The target is a bacterial general stress protein with an FMN-binding split barrel domain.

Target sequence: MKDRQTTFDRIRALVRGIQFAMLTTESPGGLRSRPMTTLSTDEDGDLWFFVSLRSDVAMEVSQNPHVNLAYSEPDEKKFVSITGRAMIVLDADRKKALWNPMARAWFGGPEDPDLGLIKVSVREAEYWDGVTNQMVSLFEPAMAGVH

Starting antibody Fv, numbered sequentially along each chain: VH: QVQLPESGPRLVKPSETLSLTCSVSGESISNSNLEWTWIRQHPGKGLEWIGNIFGNGKTNYSPSLKTRLTISIDTSKNQFYLRLNSATAADTAVYYCARSSFEIDPDSPFLLNMAVWGQGTTVTVSS VL: DIVMTQSPLSLPVTPGEPASISCRSSQSVLDSDGNIYLDWYLQKPGQSPQLLIYLASKRFSGVPDRFSGSGSGTYFTLKISRVEAEDVGVYYCMQNLYTDQTFGQGTKVEIK

Modelled complex:
């Protein structure tokens, strides 16, 4: 439990300040990706996004929940790959709790009937380690021989 | 620097349409991180938010004005507009345009500030 | 629809003394990450409003450090540690979380 919470805290720290994740979904024509704004990372490590319920991404997630989230900030050499399972959430209290002013560009408010949420439950997470020049799992111990 | 001069008729007759233009200079109105806003101030009164528009054409309106209000954008002229139908004396005010900016910050990823305002234009609705 | 209520509505001041203005919202303006979408503006006589404080406590660039904002939940305060003659005008709080943004009624600060 403490190790999982520490990993979720590290995911939160790594993606903080990165405006967009590329969310990859499965479609009939193959894998598709689009930019999505991360609303929050909750205490269970789930990642939340607003979505239009009429969008292709909402349909694709409903049909196949397996997704990837890629975060990239090249100037700071930050690269994160998150493998997860997505679901659509319609809970009105959650939509109000996650509301932020940037959503005004797309939705009329937290009560907008087109407004949905995507919750991504993290299964695997990897980040770029500039010392070893490779992607490293966040679910592994931080260093060999430390604790 | 960014400037937002308002322009339009200073006198509008009752029942006619109040029409104003905000001309944006110093940046592109189609920048996706920016929100373009109309605000008014009645004589001797406080500030009242009217509505906004984004570069993608999305609008949001004050509930009290929504049935009479249209805000639109022309990205080729770098301008956005206010139309308020069926004007009455109660619409007499100084009208401001303003710009809000969303910024990314490691501690607060969606910083919002409405830091840029026009000089204001007075519109009188009377016979 | 969030109502913003300021107190006092009129605040006579003596230069060099502190001043304090309160703003109360009818509901929370806090998001889940703890960001507080509460702005403070000053409208000097004959001028357009100017931003002083955003996110309840962040001072906008170029604003003197005698201005400070604080508060949480539904109660917010703007403080001026030492009022100067140039600080006269009407101060407004505004919630900037929801689509229908709302201002307080204003607090007129003037020299006694």

Every structure and binding outcome here is a computed prediction, and nothing has been measured.

The first design makes the heavy-chain change F54I in CDR-H2, where the phenylalanine rests against R104 and A105 of a target helix. Against the target, F54I makes for a worse predicted binder than the starting design. The complex cannot be modelled with confidence, so there are no new contacts to read. A branched isoleucine may be a poor substitute for a flat ring lying alongside arginine.

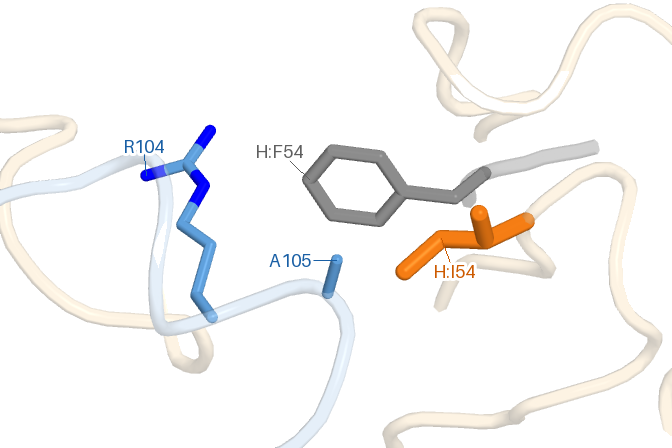
Heavy-chain F54I beside target R104 and A105, with the old side chain in gray, the new one in orange and target residues in blue. Dashes in these pictures mark polar contacts in a single prediction; some don't hold up in repeat predictions, and the text doesn't count them.

Heavy-chain I104W, again on the starting design, alters a CDR-H3 residue that only grazes target Q19. The change is predicted to stabilize binding and is carried forward. The tryptophan lies across the target loop at G17, I18 and Q19. Glycine leaves the backbone exposed, and the broad indole probably covers surface that isoleucine cannot reach.

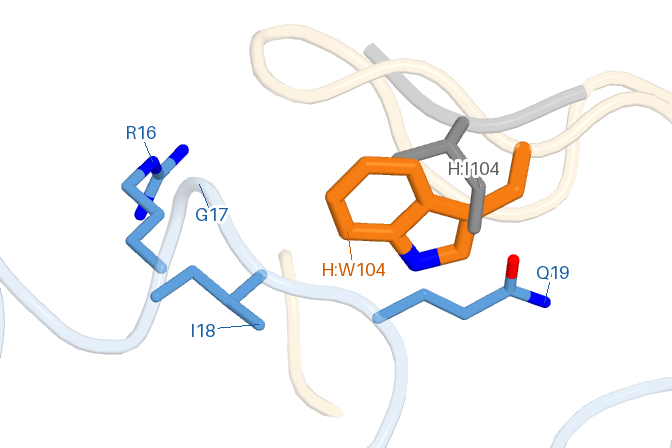
Heavy-chain I104W with target R16, G17, I18 and Q19.

Light-chain S32Y replaces a CDR-L1 serine that makes only faint contact with target L39, S40, A97 and L98. The change seems to help predicted binding and joins the best design so far. The tyrosine settles against target S40 in a loop and L98 in a helix. It likely fills space the serine leaves open, giving the leucine a nonpolar partner.

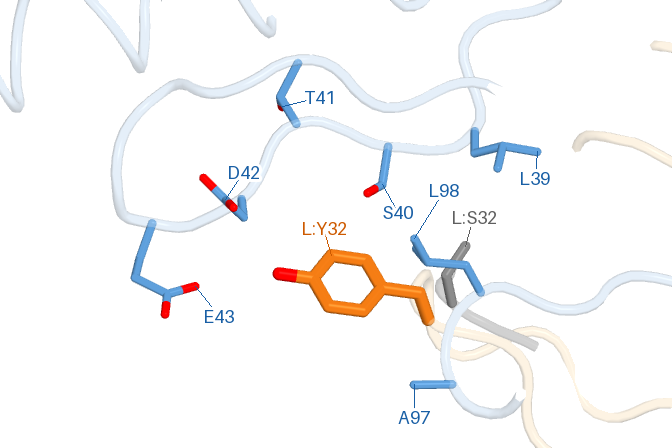
Light-chain S32Y with target L39 through E43, A97 and L98.

The next design pairs heavy-chain N60Y and P106W. N60, in CDR-H2, hydrogen-bonds to the backbone of target R104, while P106, in CDR-H3, sits against target G17. In the prediction, the pair underperforms the best design so far by a wide margin. Y60 keeps the bond, adds one to the target's F107 backbone and presses against R104, F107 and G108, but W106 finds no lasting contact. Other contacts rearrange, and heavy-chain N56 loses its bond to the target's A105 backbone. Removing proline may loosen CDR-H3, or the tyrosine may displace its neighbors; this design cannot tell the two apart.

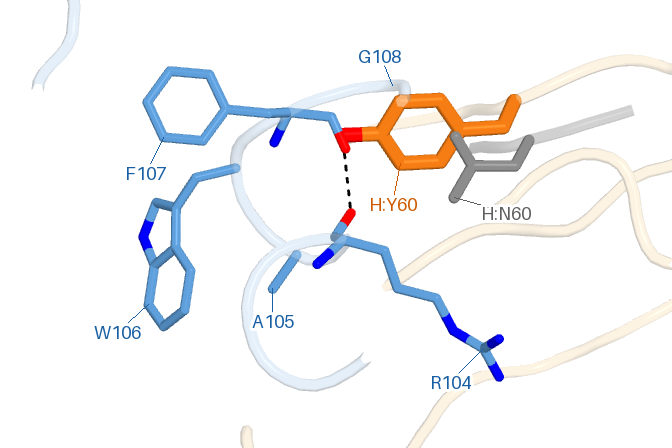
Heavy-chain N60Y with target R104, A105, W106, F107 and G108.

Heavy-chain N56Y and W104Y come together, affecting the CDR-H2 bond to the target's A105 backbone and the ring covering target G17 through Q19. Predicted affinity after these changes stands below that of the best design so far. Y56 retains the backbone bond. Y104 hydrogen-bonds to the backbone of target G17, I18 and Q19, though it no longer packs against I18. The contacts do not clearly explain the loss, but new hydrogen bonds must displace water and may not repay the smaller ring.

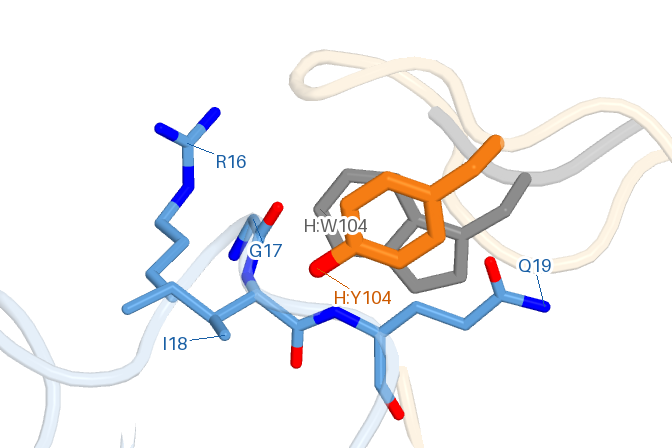
Heavy-chain W104Y with target R16, G17, I18 and Q19.

Another design combines heavy-chain S32G and F110W with light-chain K58R. Heavy-chain S32 brushes target M102, F110 in CDR-H3 lies against target T37, N100 and M102, and light-chain K58 has no persistent contact. Against the best design so far, the combination likely wins on predicted binding, and all three changes are kept. G32 still only brushes M102, R58 stays clear of the target, and W110 holds N100 and M102 while giving up T37. A larger ring against methionine is a plausible benefit, but the contacts show no obvious gain and no change is isolated.

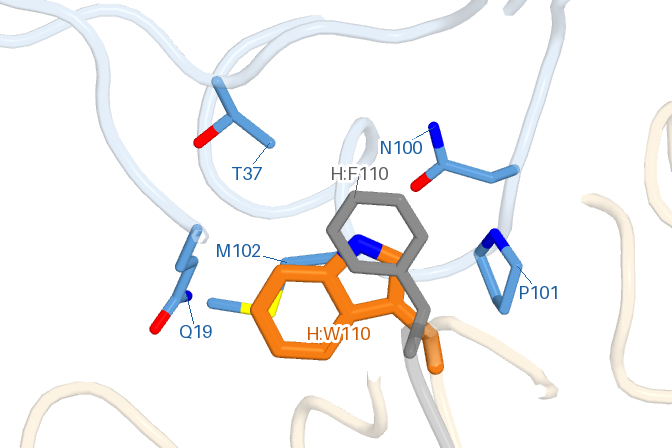
Heavy-chain F110W with target Q19, T37, N100, P101 and M102.

Heavy-chain L112R and light-chain Y98N alter a CDR-H3 leucine that touches target P101 and a CDR-L3 tyrosine that lies against target W99 and P110. Together they make for a much worse predicted binder, and the model gives no reliable placement of the antibody. Both swap ring or hydrocarbon packing for a polar group, and the arginine brings positive charge toward a nonpolar proline. Either could be responsible.

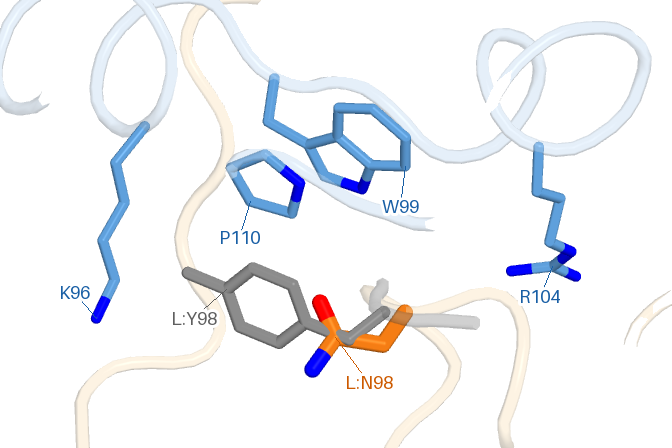
Light-chain Y98N, overlaid on the earlier design's pose, with target K96, W99, R104 and P110.

Light-chain Y98I and T99V change adjacent CDR-L3 residues. Y98 spans target W99 and P110, while T99 touches target R104 and G108 and hydrogen-bonds to the G108 backbone. The computed verdict is strongly destabilizing for binding. I98 reaches W99 but not P110, and V99 keeps the packing without the bond. Valine has nearly the shape of threonine but lacks its hydroxyl. The missing bond and the shorter reach at position 98 may both contribute.

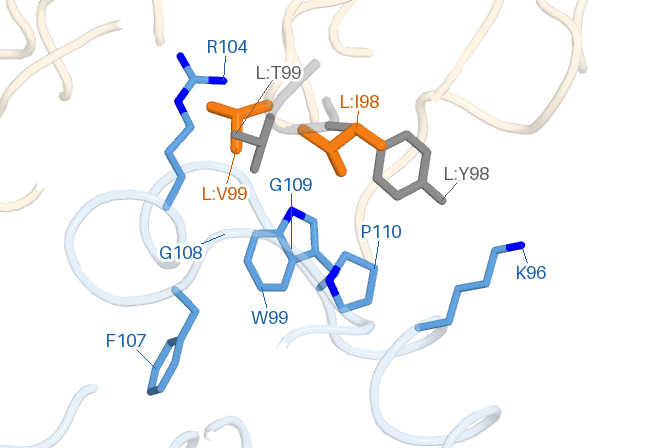
Light-chain T99V and Y98I with target K96, W99, R104 and F107 through P110.

Heavy-chain N60H and L112V revisit the bond to the target's R104 backbone and the contact with target P101. The pair seems to help predicted binding, and both changes enter the best design so far. H60 and V112 preserve those interactions, while new contacts appear elsewhere: heavy-chain F102 meets target R104, heavy-chain W110 meets P101, and light-chain Y32 meets A97. The smaller valine may let the loops close around the helix, though histidine could equally account for the gain.

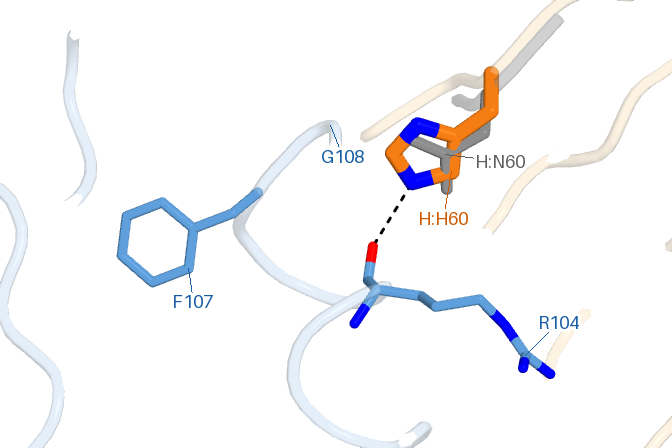
Heavy-chain N60H with target R104, F107 and G108.

Heavy-chain E35L replaces the CDR-H1 glutamate that forms a salt bridge with target R104. This design is predicted to underperform the best design so far by a large margin. The leucine makes no stable target contact. Heavy-chain F102 also leaves R104, and heavy-chain K58 leaves target W106 and F107. As a lone change, this is good evidence for the glutamate's importance: an arginine enclosed by the antibody probably needs a countercharge to offset its loss of water.

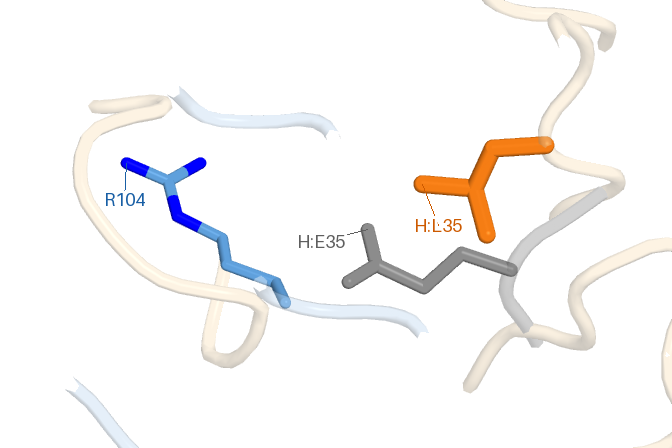
Heavy-chain E35L with target R104.

The following design reverts heavy-chain position 60 with H60N and adds heavy-chain W104Y and light-chain N96G. H60 bonds to the target's R104 backbone, W104 covers target G17 through Q19, and N96 in CDR-L3 bonds to target R104 through both backbone and side chain. Modelled affinity falls far below that of the best design so far. N60 and Y104 keep the same partners, but G96 offers only the backbone bond. Heavy-chain W110 and V112 lose target P101, which heavy-chain L111 and light-chain L97 pick up. The lost side-chain bond and a more flexible CDR-L3 are possible causes, although the three changes cannot be separated.

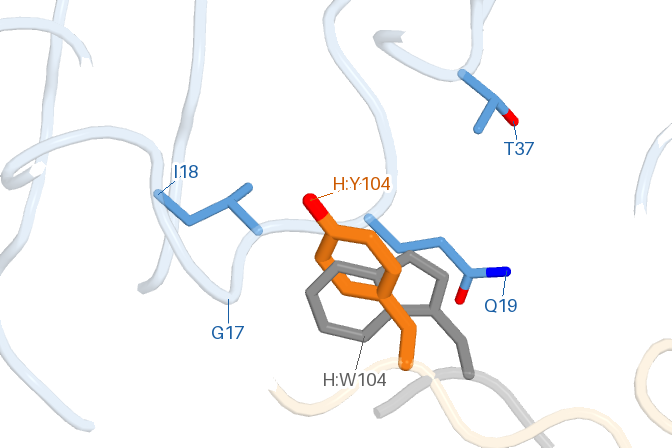
Heavy-chain W104Y with target G17, I18, Q19 and T37.

Heavy-chain N33R lengthens a CDR-H1 residue that has only glancing contact with target M102. Against the best design so far, it likely ties on predicted binding, and it is not kept. The arginine hydrogen-bonds to target Q19, while heavy-chain F102 loses contact with target R104. The two effects may cancel, or a bond from such a flexible side chain may be worth little.

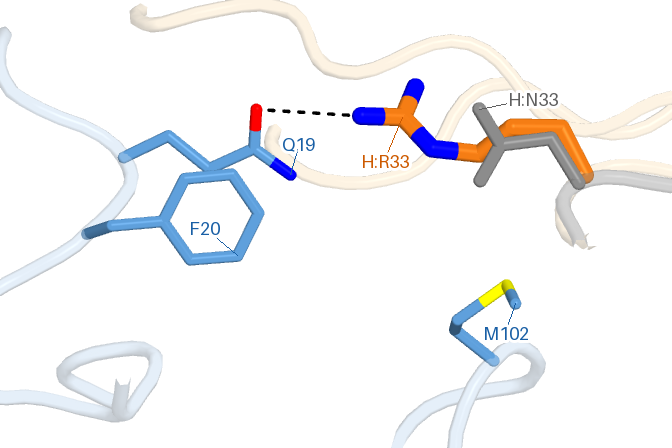
Heavy-chain N33R with target Q19, F20 and M102.

Heavy-chain F54M and light-chain N96A alter the ring lying against target R104 and A105 and the asparagine that bonds to R104. They make for a far worse predicted binder. M54 touches only A105, and A96 retains only the backbone bond. Heavy-chain H60 gains contacts with target R104 and F107, but heavy-chain W110 leaves target N100 and P101. Both changes take an interaction away from the target's arginine, which suggests that it needs close partners as well as a countercharge.

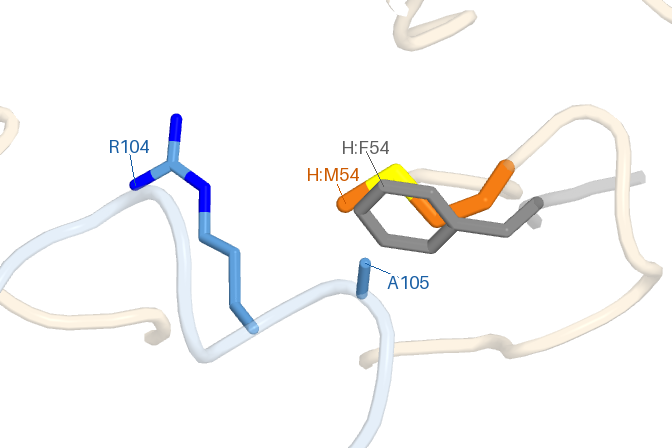
Heavy-chain F54M with target R104 and A105.

Heavy-chain N33R, F54L and P106Q are combined next. N33 skims target M102, F54 lies against target R104 and A105, and P106 touches target G17 and bonds through its backbone to R16. The set is predicted to be strongly destabilizing for binding. R33 and Q106 make no lasting contact, L54 reaches only A105, and heavy-chain W110 again leaves target N100 and P101. Since N33R alone is roughly neutral, suspicion falls on the lost ring and proline. Every replacement tried at either position belongs to a losing design, though only F54I is tested alone.

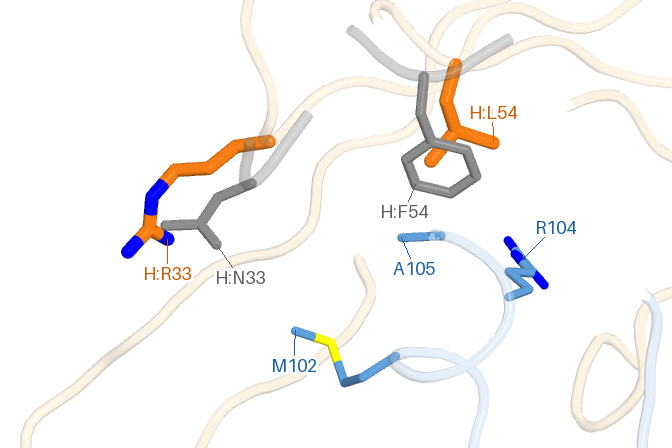
Heavy-chain F54L and N33R with target M102, R104 and A105.

Light-chain Y98R replaces the tyrosine lying against target W99 and P110. The change seems to hurt predicted binding. The arginine keeps P110, loses W99 and places its positive charge near target K96, which also loses its hydrogen bond to light-chain Q27. Repulsion probably adds to the cost here, while incomplete cover of W99 and P110 could also explain why the designs with asparagine and isoleucine fare poorly.

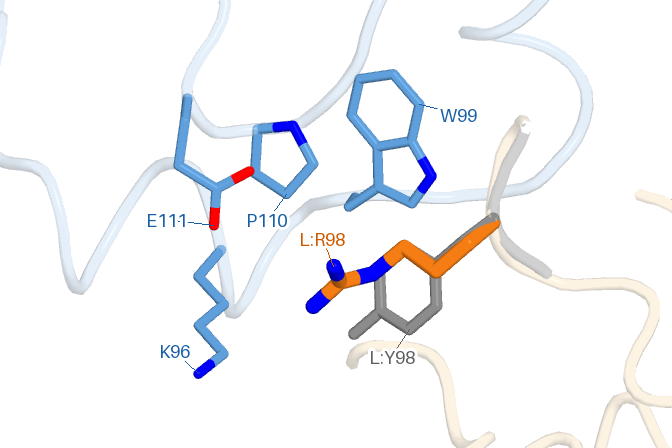
Light-chain Y98R with target K96, W99, P110 and E111.

The best design overall is the one completed by heavy-chain N60H and L112V. It also carries heavy-chain S32G, I104W and F110W and light-chain S32Y and K58R. It is predicted to bind far better than the starting design, with a confidently modelled interface.

Final sequence: VH: QVQLPESGPRLVKPSETLSLTCSVSGESISNGNLEWTWIRQHPGKGLEWIGNIFGNGKTHYSPSLKTRLTISIDTSKNQFYLRLNSATAADTAVYYCARSSFEWDPDSPWLVNMAVWGQGTTVTVSS VL: DIVMTQSPLSLPVTPGEPASISCRSSQSVLDYDGNIYLDWYLQKPGQSPQLLIYLASRRFSGVPDRFSGSGSGTYFTLKISRVEAEDVGVYYCMQNLYTDQTFGQGTKVEIK

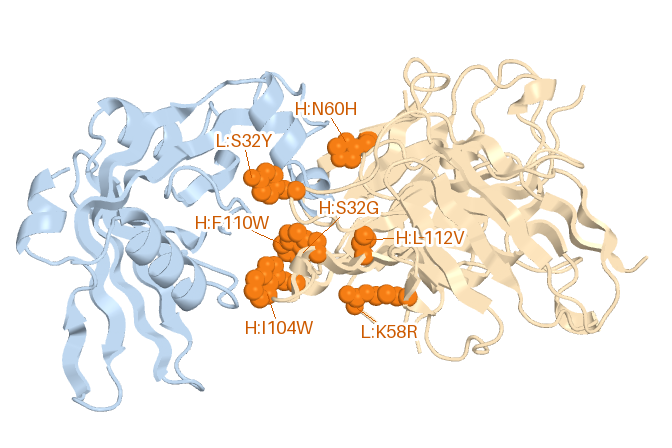
The whole final complex, with the target in pale blue, the binder in pale orange and side chains that differ from the start as orange spheres.

The predictions favor a binder built around target R104, with an acid at heavy-chain 35, an aromatic ring at heavy-chain 54 and a hydrogen-bonding side chain at light-chain 96. The nearby target backbone at R104, A105 and G108 is served by the polar heavy-chain H60 and N56 and light-chain T99. Target P101 and M102 suit nonpolar partners, supplied by heavy-chain F102, W110 and V112 and light-chain Y37, while target W99 and P110 favor tyrosine at light-chain 98.

The clearest predicted gains come from large rings where contact is initially faint: tryptophan at heavy-chain 104 over target G17 through Q19, and tyrosine at light-chain 32 against target S40 and L98. Heavy-chain P106 and D107 are best left beside target R16, although the D107 salt bridge is untested. The predictions argue against stripping partners from target R104, replacing interface rings with aliphatic side chains, and placing positive charge near target K96 or, less certainly, P101. Extra hydrogen bonds alone are no assurance of better predicted binding.